Student: The target is a DUF3284 domain-containing protein from Streptococcaceae, possibly just one domain of it: MRIDKIVDAPREFIFEKIIDSCLFDIEKNTGKRPKVRSLNGYEYSKSFGKNQRGSIKITELTEPSIYAFTTKTNRNTFSTRWELHKIDDRSTQVVIEEHQTSNGFIQMINDKAVGFFLGRFKKRQMVAVLDNVNRAYNGGRAR

The starting design is a 69-residue minibinder: DEYKILSAEEVLEMLDPDIRYTFEEKPAKKSPNQYPNAIIDIKNAETGEVVITLEYDFLTGLFILLSKN

Predicted starting complex, target first:
């Protein structure tokens, strides 16, 4: 999956929102709130429910431009990378790439409407998050 | 034991290829603060019954199985 979108907010604002979300999740799962400087390479166990856990590792954090992490479960490893490219003082090009590495054959099932929905759904959720960041910066402009 | 962390492909493996499904997306009932997770009901298109309920964890990009019928 790849997203390339222009957001009407400075990259520093967008990066701050990413950091806030990251710190919140770490505190929720560990009871600890590390310093932002300690986040690069930080690894923690995340609860997804009762006995369902995954491992999160922040693999690169370069403020205000790069945020990358891996999520490991029993069956899958996901890699996610955000790149924030400054266009000007009020706008940022946000590039998000996600790769899944599994021990199985990764082939799309072309015949299933569900497969198309889930793929489009994931992209739409990422776009919706960026739209929410844009609205938070611009004071919730009416659309 | 019913909570599972699933890829999109693993969700597809749980479904019957001969059944038509519809989808209902709902906002997360308990927002985790900055990025609300979405809730998805996958329904049998003929009966309207919910077959699978998923939560999308925005932070990780994974689906969480909330219920299965």
């Amino acid at each position: 999956m790849r997203i390339d979108k222009i957001v009407d907010a400075p990259r520093e604002f967008i990066f701050e929102k990413i950091i806030d979300s990251c710190l919140f999740d770490i505190e929720k799962n560990t009871g600890k709130r590390p310093k932002v400087r300690s986040l690069n390479g930080y690894e923690y166990s995340k609860s997804f429910g009762k006995n369902q856990r995954g491992s999160i590792k922040i693999t690169e954090l370069t403020e205000p431009s790069i945020y990358a992490f891996t999520t490991k479960t029993n069956r899958n490893t996901f890699s996610t990378r955000w790149e924030l490219h400054k266009i000007d003082d009020r706008s940022t090009q946000v590039v998000i790439e996600e790769h899944q590495t599994s021990n199985g054959f990764i082939q799309m099932i072309n015949d299933k409407a569900v497969g198309f929905f889930l793929g489009r759904f994931k992209k739409r959720q990422m776009v919706a998050v960026l739209d929410n960041v844009n609205r938070a910066y611009n004071g919730g402009r009416a659309r | 034991d019913e909570y599972k962390i699933l890829s999109a492909e693993e969700v597809l493996e749980m479904l019957d290829p001969d059944i038509r499904y519809t989808f209902e997306e709902k906002p997360a009932k308990k927002s985790p603060n900055q990025y609300p997770n979405a809730i998805i009901d996958i329904k049998n298109a003929e009966t309207g019954e919910v077959v699978i309920t998923l939560e999308y964890d925005f932070l990780t990009g994974l689906f969480i199985l909330l219920s299965k019928n």

How does it sit on the target?

Tutor: It has no reliable placement. All the structures and binding effects we discuss are computed, not measured. Each variant makes one mutation in the parent, the best binder so far.

Student: What does Y56F do, in the binder's fourth strand?

Tutor: It leaves predicted binding about the same, so the parent stays. Without the hydroxyl, the ring lies against target Phe121, Lys122 and Gln125. The parent's uncertain pose gives us no Tyr56 contacts to compare.

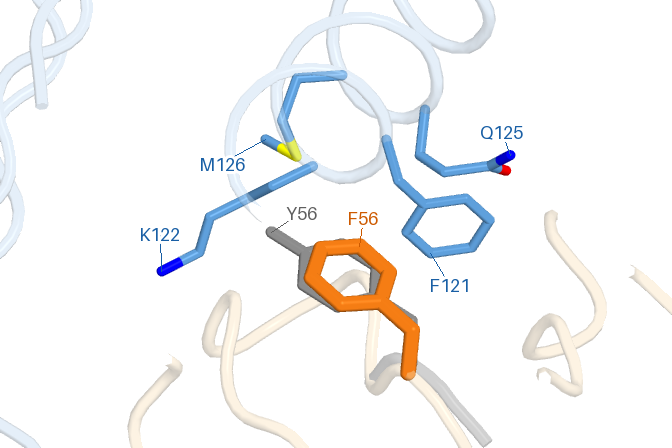
Y56F is shown with the old side chain in gray, the new one in orange, and target Phe121, Lys122, Gln125 and Met126 in blue. Here and below, any dashes link polar atoms that lie close in one sampled model; the text follows the consensus of the predictions, so the two can differ.

Student: And I5Y, in the first strand?

Tutor: It is predicted to improve binding greatly, and this variant becomes the parent. Where Ile5 had no dependable position, Tyr5 rests on target Lys46 and Phe48 and forms a backbone-to-backbone hydrogen bond with the latter. The broad ring may cover the lysine's carbon chain and the phenyl group well enough to settle the strand in place.

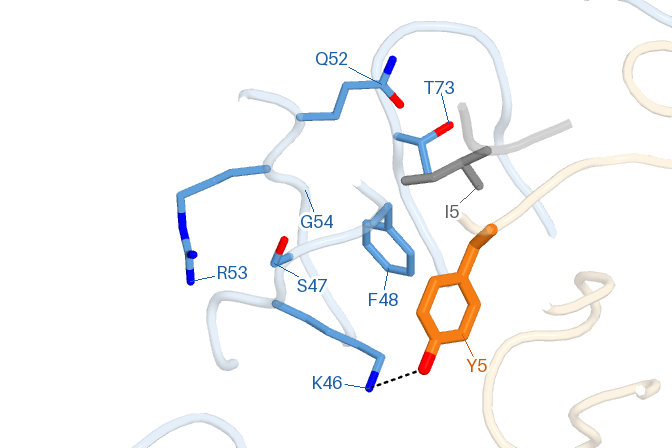
I5Y is shown near target Lys46, Ser47 and Phe48.

Student: What about E55Q, in the fourth strand?

Tutor: It comes out ahead in the prediction and is carried forward. Neither Glu55 nor Gln55 holds a lasting contact with the target, so local contacts don't explain why removing the charge helps. Elsewhere, binder Glu9 gains packing with target Phe105, and binder Tyr35 with target Val129 and Asn132, while hydrogen bonds to target Lys28 and Asn132 disappear.

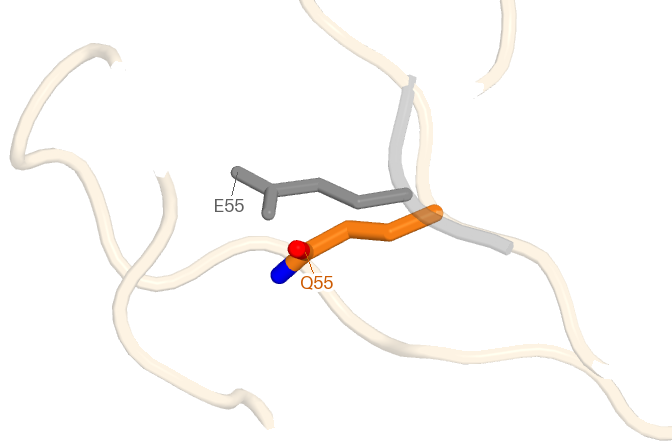
E55Q is shown with no target residue close enough to draw.

Student: How does the loop mutation L59Y fare?

Tutor: It underperforms badly in silico, so Leu59 stays. Both side chains touch target Ser21 and Asp25, but the variant loses packing on target Phe105 and Asn132 while adding some on Gly115. A large, rigid ring may fit this spot less well than leucine.

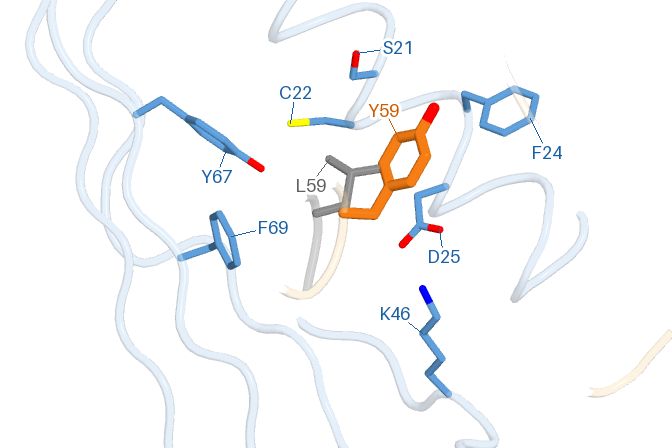
L59Y is shown beside target Ser21, Cys22, Phe24 and Asp25.

Student: And F58S, next door?

Tutor: That is expected to hurt severely and is dropped. Phe58 nestles among target Ile18, Trp82, Met126 and Val129, whereas serine reaches only Met126. A small polar group probably leaves this hydrophobic pocket mostly empty.

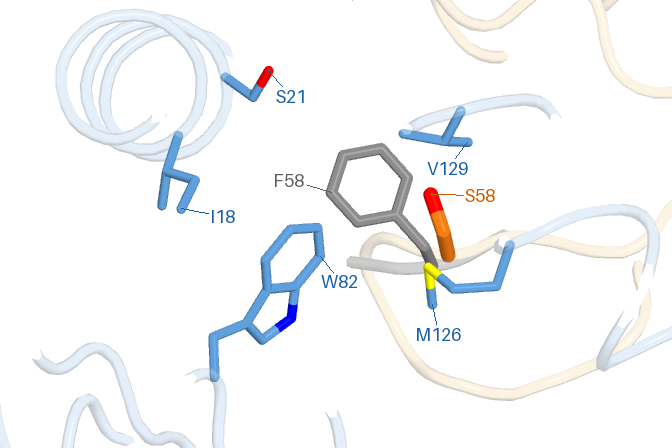
F58S is shown among target Ile18, Trp82, Met126 and Val129.

Student: What happens with T60L, in the same loop?

Tutor: It falls far behind in the prediction, and the parent stands. Thr60 lies against target Lys46 and Phe48 and makes a backbone hydrogen bond to target Thr71. Leucine keeps Lys46 and reaches target Ile56, but gives up both Phe48 and that bond. Its bulk may push the loop out of position.

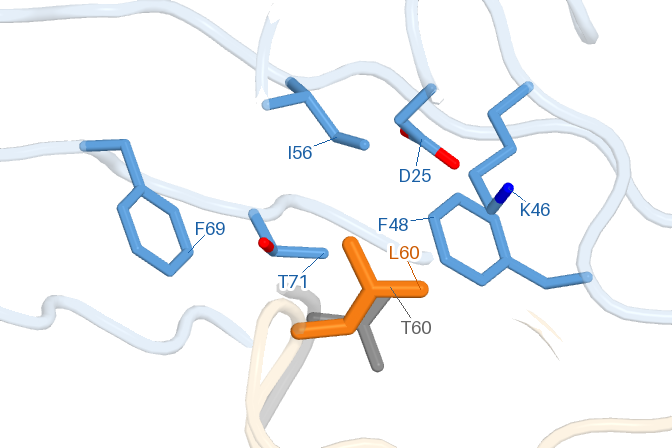
T60L is shown with target Lys46, Phe48, Ile56 and Thr71.

Student: What about N37R, in another loop?

Tutor: It comes out level in the prediction and isn't kept. Asn37 hydrogen-bonds to the backbone of target Gln125, while arginine finds no stable partner. Binder Glu25 also loses its hydrogen bond to Gln125, suggesting that neither bond contributes much.

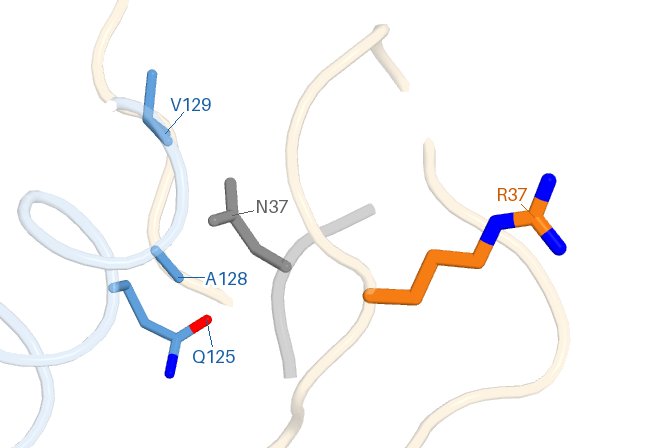
N37R is shown near target Gln125, Ala128 and Val129.

Student: And E25D, in the second strand?

Tutor: It is predicted to impair binding, so Glu25 remains. Glutamate forms a salt bridge with target Arg124, leans on target Phe121 and hydrogen-bonds to target Gln125. Aspartate, one carbon shorter, keeps only the salt bridge, and the binder shifts, trading contacts elsewhere. Reach seems to matter even when the charge is preserved.

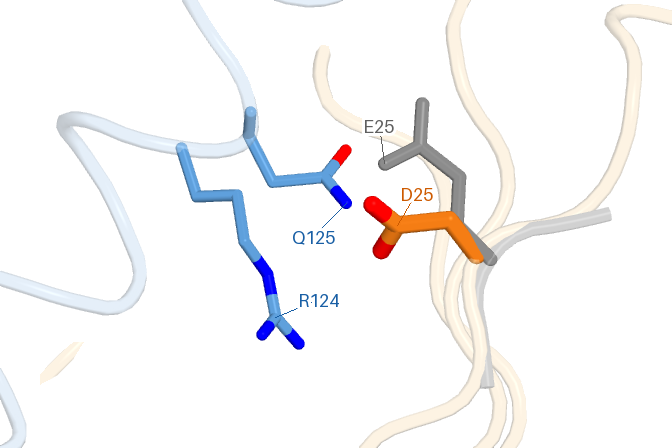
E25D is shown by target Arg124 and Gln125, with the old binder superposed on the new pose.

Student: What does N37E do?

Tutor: It performs much like the parent in silico, so Asn37 stays. Glutamate only grazes target Gln125 and Val129, and losing asparagine's hydrogen bond again appears to cost little.

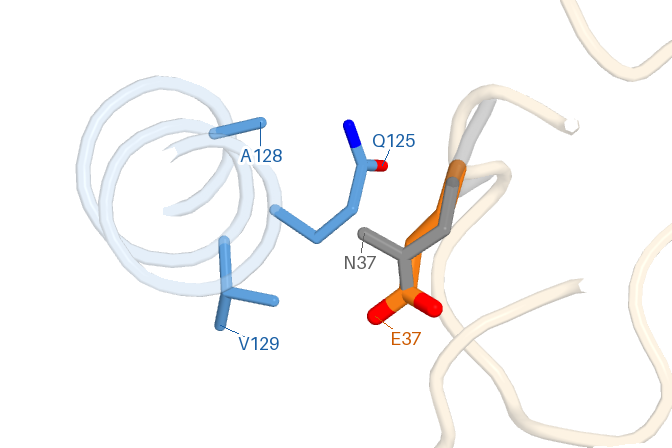
N37E is shown beside target Gln125, Ala128 and Val129.

Student: How about S7G, just before the first helix?

Tutor: It is predicted to diminish binding and is set aside. Ser7 hydrogen-bonds to target Asn76 and touches target Phe78, while glycine merely brushes Asn76. The salt bridge from binder Glu10 to target Arg75 goes too, perhaps because glycine loosens the start of the helix.

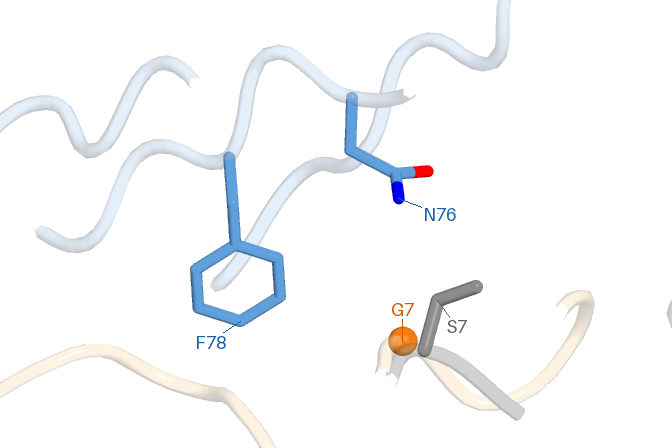
S7G is shown with target Asn76 and Phe78.

Student: And N37H?

Tutor: It is expected to make little difference, and the parent is unchanged. Histidine rests against target Gln125 instead of bonding to its backbone. Three quite different replacements now suggest a tolerant position.

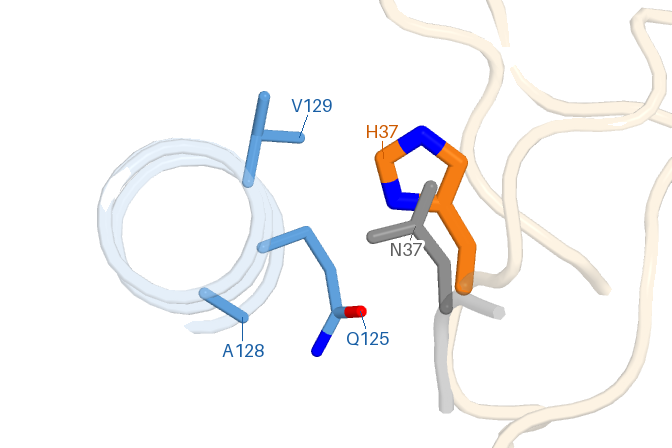
N37H is shown next to target Gln125, Ala128 and Val129.

Student: What comes of L59F?

Tutor: It is predicted to impair binding sharply and is discarded. Phenylalanine keeps leucine's contact with target Ser21 but not with Asp25, and neighboring binder Phe58 loses touch with target Met126. Since both aromatic replacements fare poorly, the ring's size or shape is a likelier cause than tyrosine's hydroxyl.

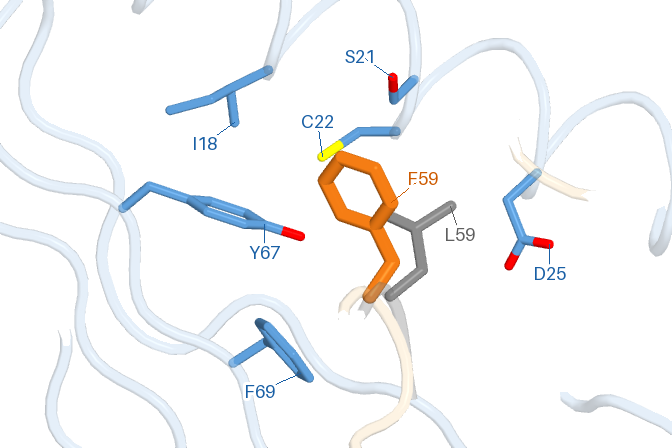
L59F is shown among target Ile18, Ser21, Cys22 and Asp25.

Student: What about E2H, near the amino terminus?

Tutor: It roughly ties in the prediction, so Glu2 stays. Glutamate touches and hydrogen-bonds to target Ser47, which histidine hardly reaches. A bond so near the chain's end may add little, since water can replace it.

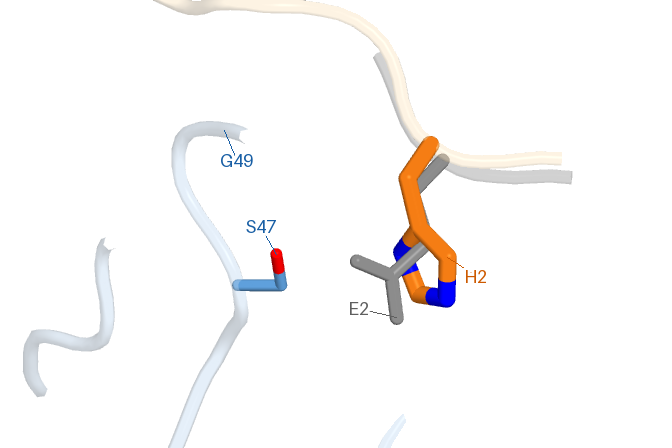
E2H is shown near target Ser47 and Gly49.

Student: And the charge reversal K29E, in a loop?

Tutor: It underperforms in silico and isn't adopted. Neither residue keeps a contact with the target, and binder Tyr35 and Gly61 actually gain some, so the contacts don't account for the result. Longer-range electrostatics is one possibility.

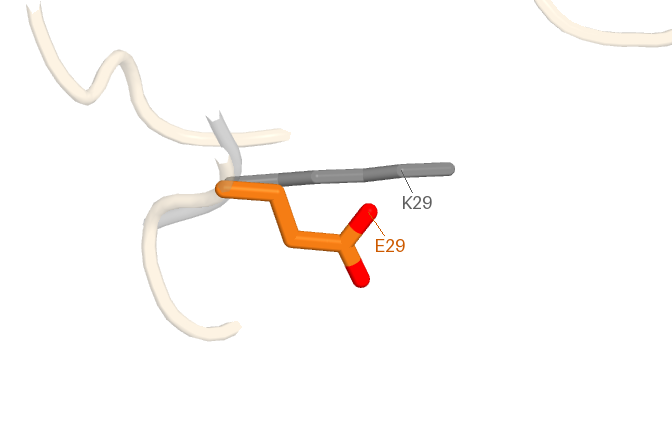
K29E is shown with no target residue within drawing distance.

Student: How does I40L do, in the third strand?

Tutor: It is predicted to boost binding, and this variant becomes the parent. Ile40 touches target Phe117 and Phe121, while Leu40 touches only Phe121, and binder Glu25 loses its hydrogen bond to target Gln125. Leucine's branching may suit the aromatic surface better, but the contacts alone don't explain the gain.

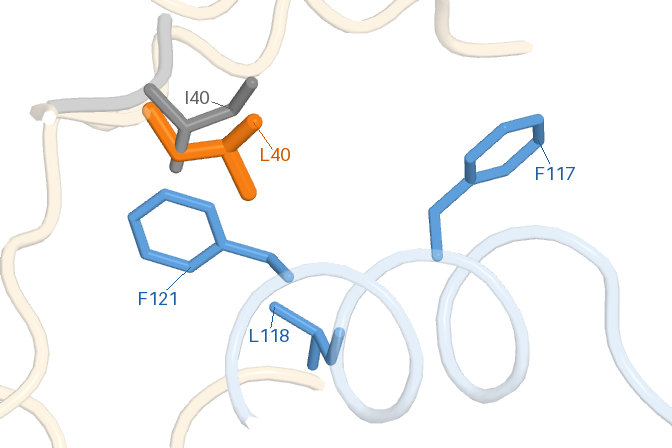
I40L is shown beside target Phe117, Leu118 and Phe121.

Student: And Y5I, restoring the original residue?

Tutor: It comes out behind in the prediction, so Tyr5 is retained. Isoleucine still touches target Phe48 but loses the backbone bond to it and the packing on target Lys46. Binder Tyr3 also loses its backbone bond to target Gly49. New contacts elsewhere, including a salt bridge from binder Asp57 to Lys46, apparently don't compensate. This supports the idea that tyrosine steadies the strand pairing.

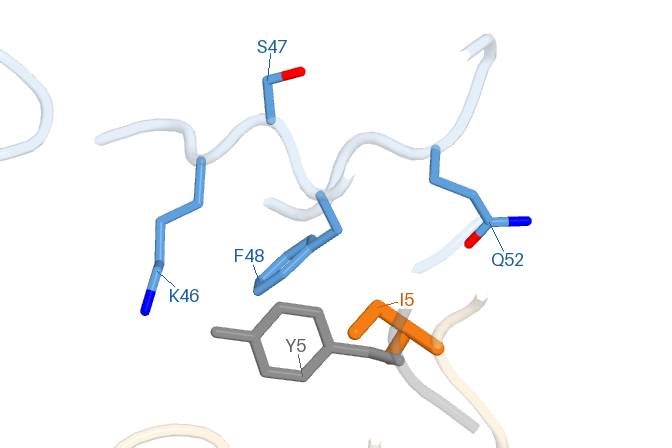
Y5I is shown with target Lys46, Ser47, Phe48 and Gln52.

Student: Which design is best overall?

Tutor: I5Y+I40L+E55Q, which far outperforms the start in silico and has a confidently predicted interface: DEYKYLSAEEVLEMLDPDIRYTFEEKPAKKSPNQYPNAILDIKNAETGEVVITLQYDFLTGLFILLSKN

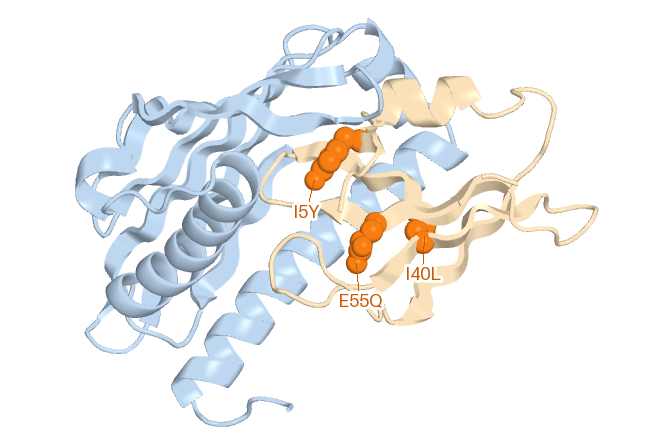
The final complex is shown with the target in pale blue, the binder in pale orange, and the side chains of I5Y+I40L+E55Q as orange spheres.

Student: So what does this target want from a binder?

Tutor: The predictions favor tyrosine at binder position 5, with the backbone paired along target Phe48 and Gly49. They also favor a closely fitted binder loop: aromatic Phe58 in the pocket around target Trp82, aliphatic Leu59 against target Ser21 and Asp25, and compact Thr60 by target Phe48 and Thr71.

Supporting these, the predictions prefer serine at binder position 7 near target Asn76 and Phe78, glutamate at 25 to reach both target Phe121 and Arg124, and leucine at 40 against Phe121. Away from direct contact, they prefer binder Gln55 and Lys29 to glutamate. Binder positions 2 and 37 tolerate the replacements tried.

The changes to avoid in the binder, all expected to hurt binding, are serine at 58, aromatic rings at 59 and leucine at 60, and less severely a return to isoleucine at 5, glycine at 7, a shorter acid at 25 and charge reversal at 29.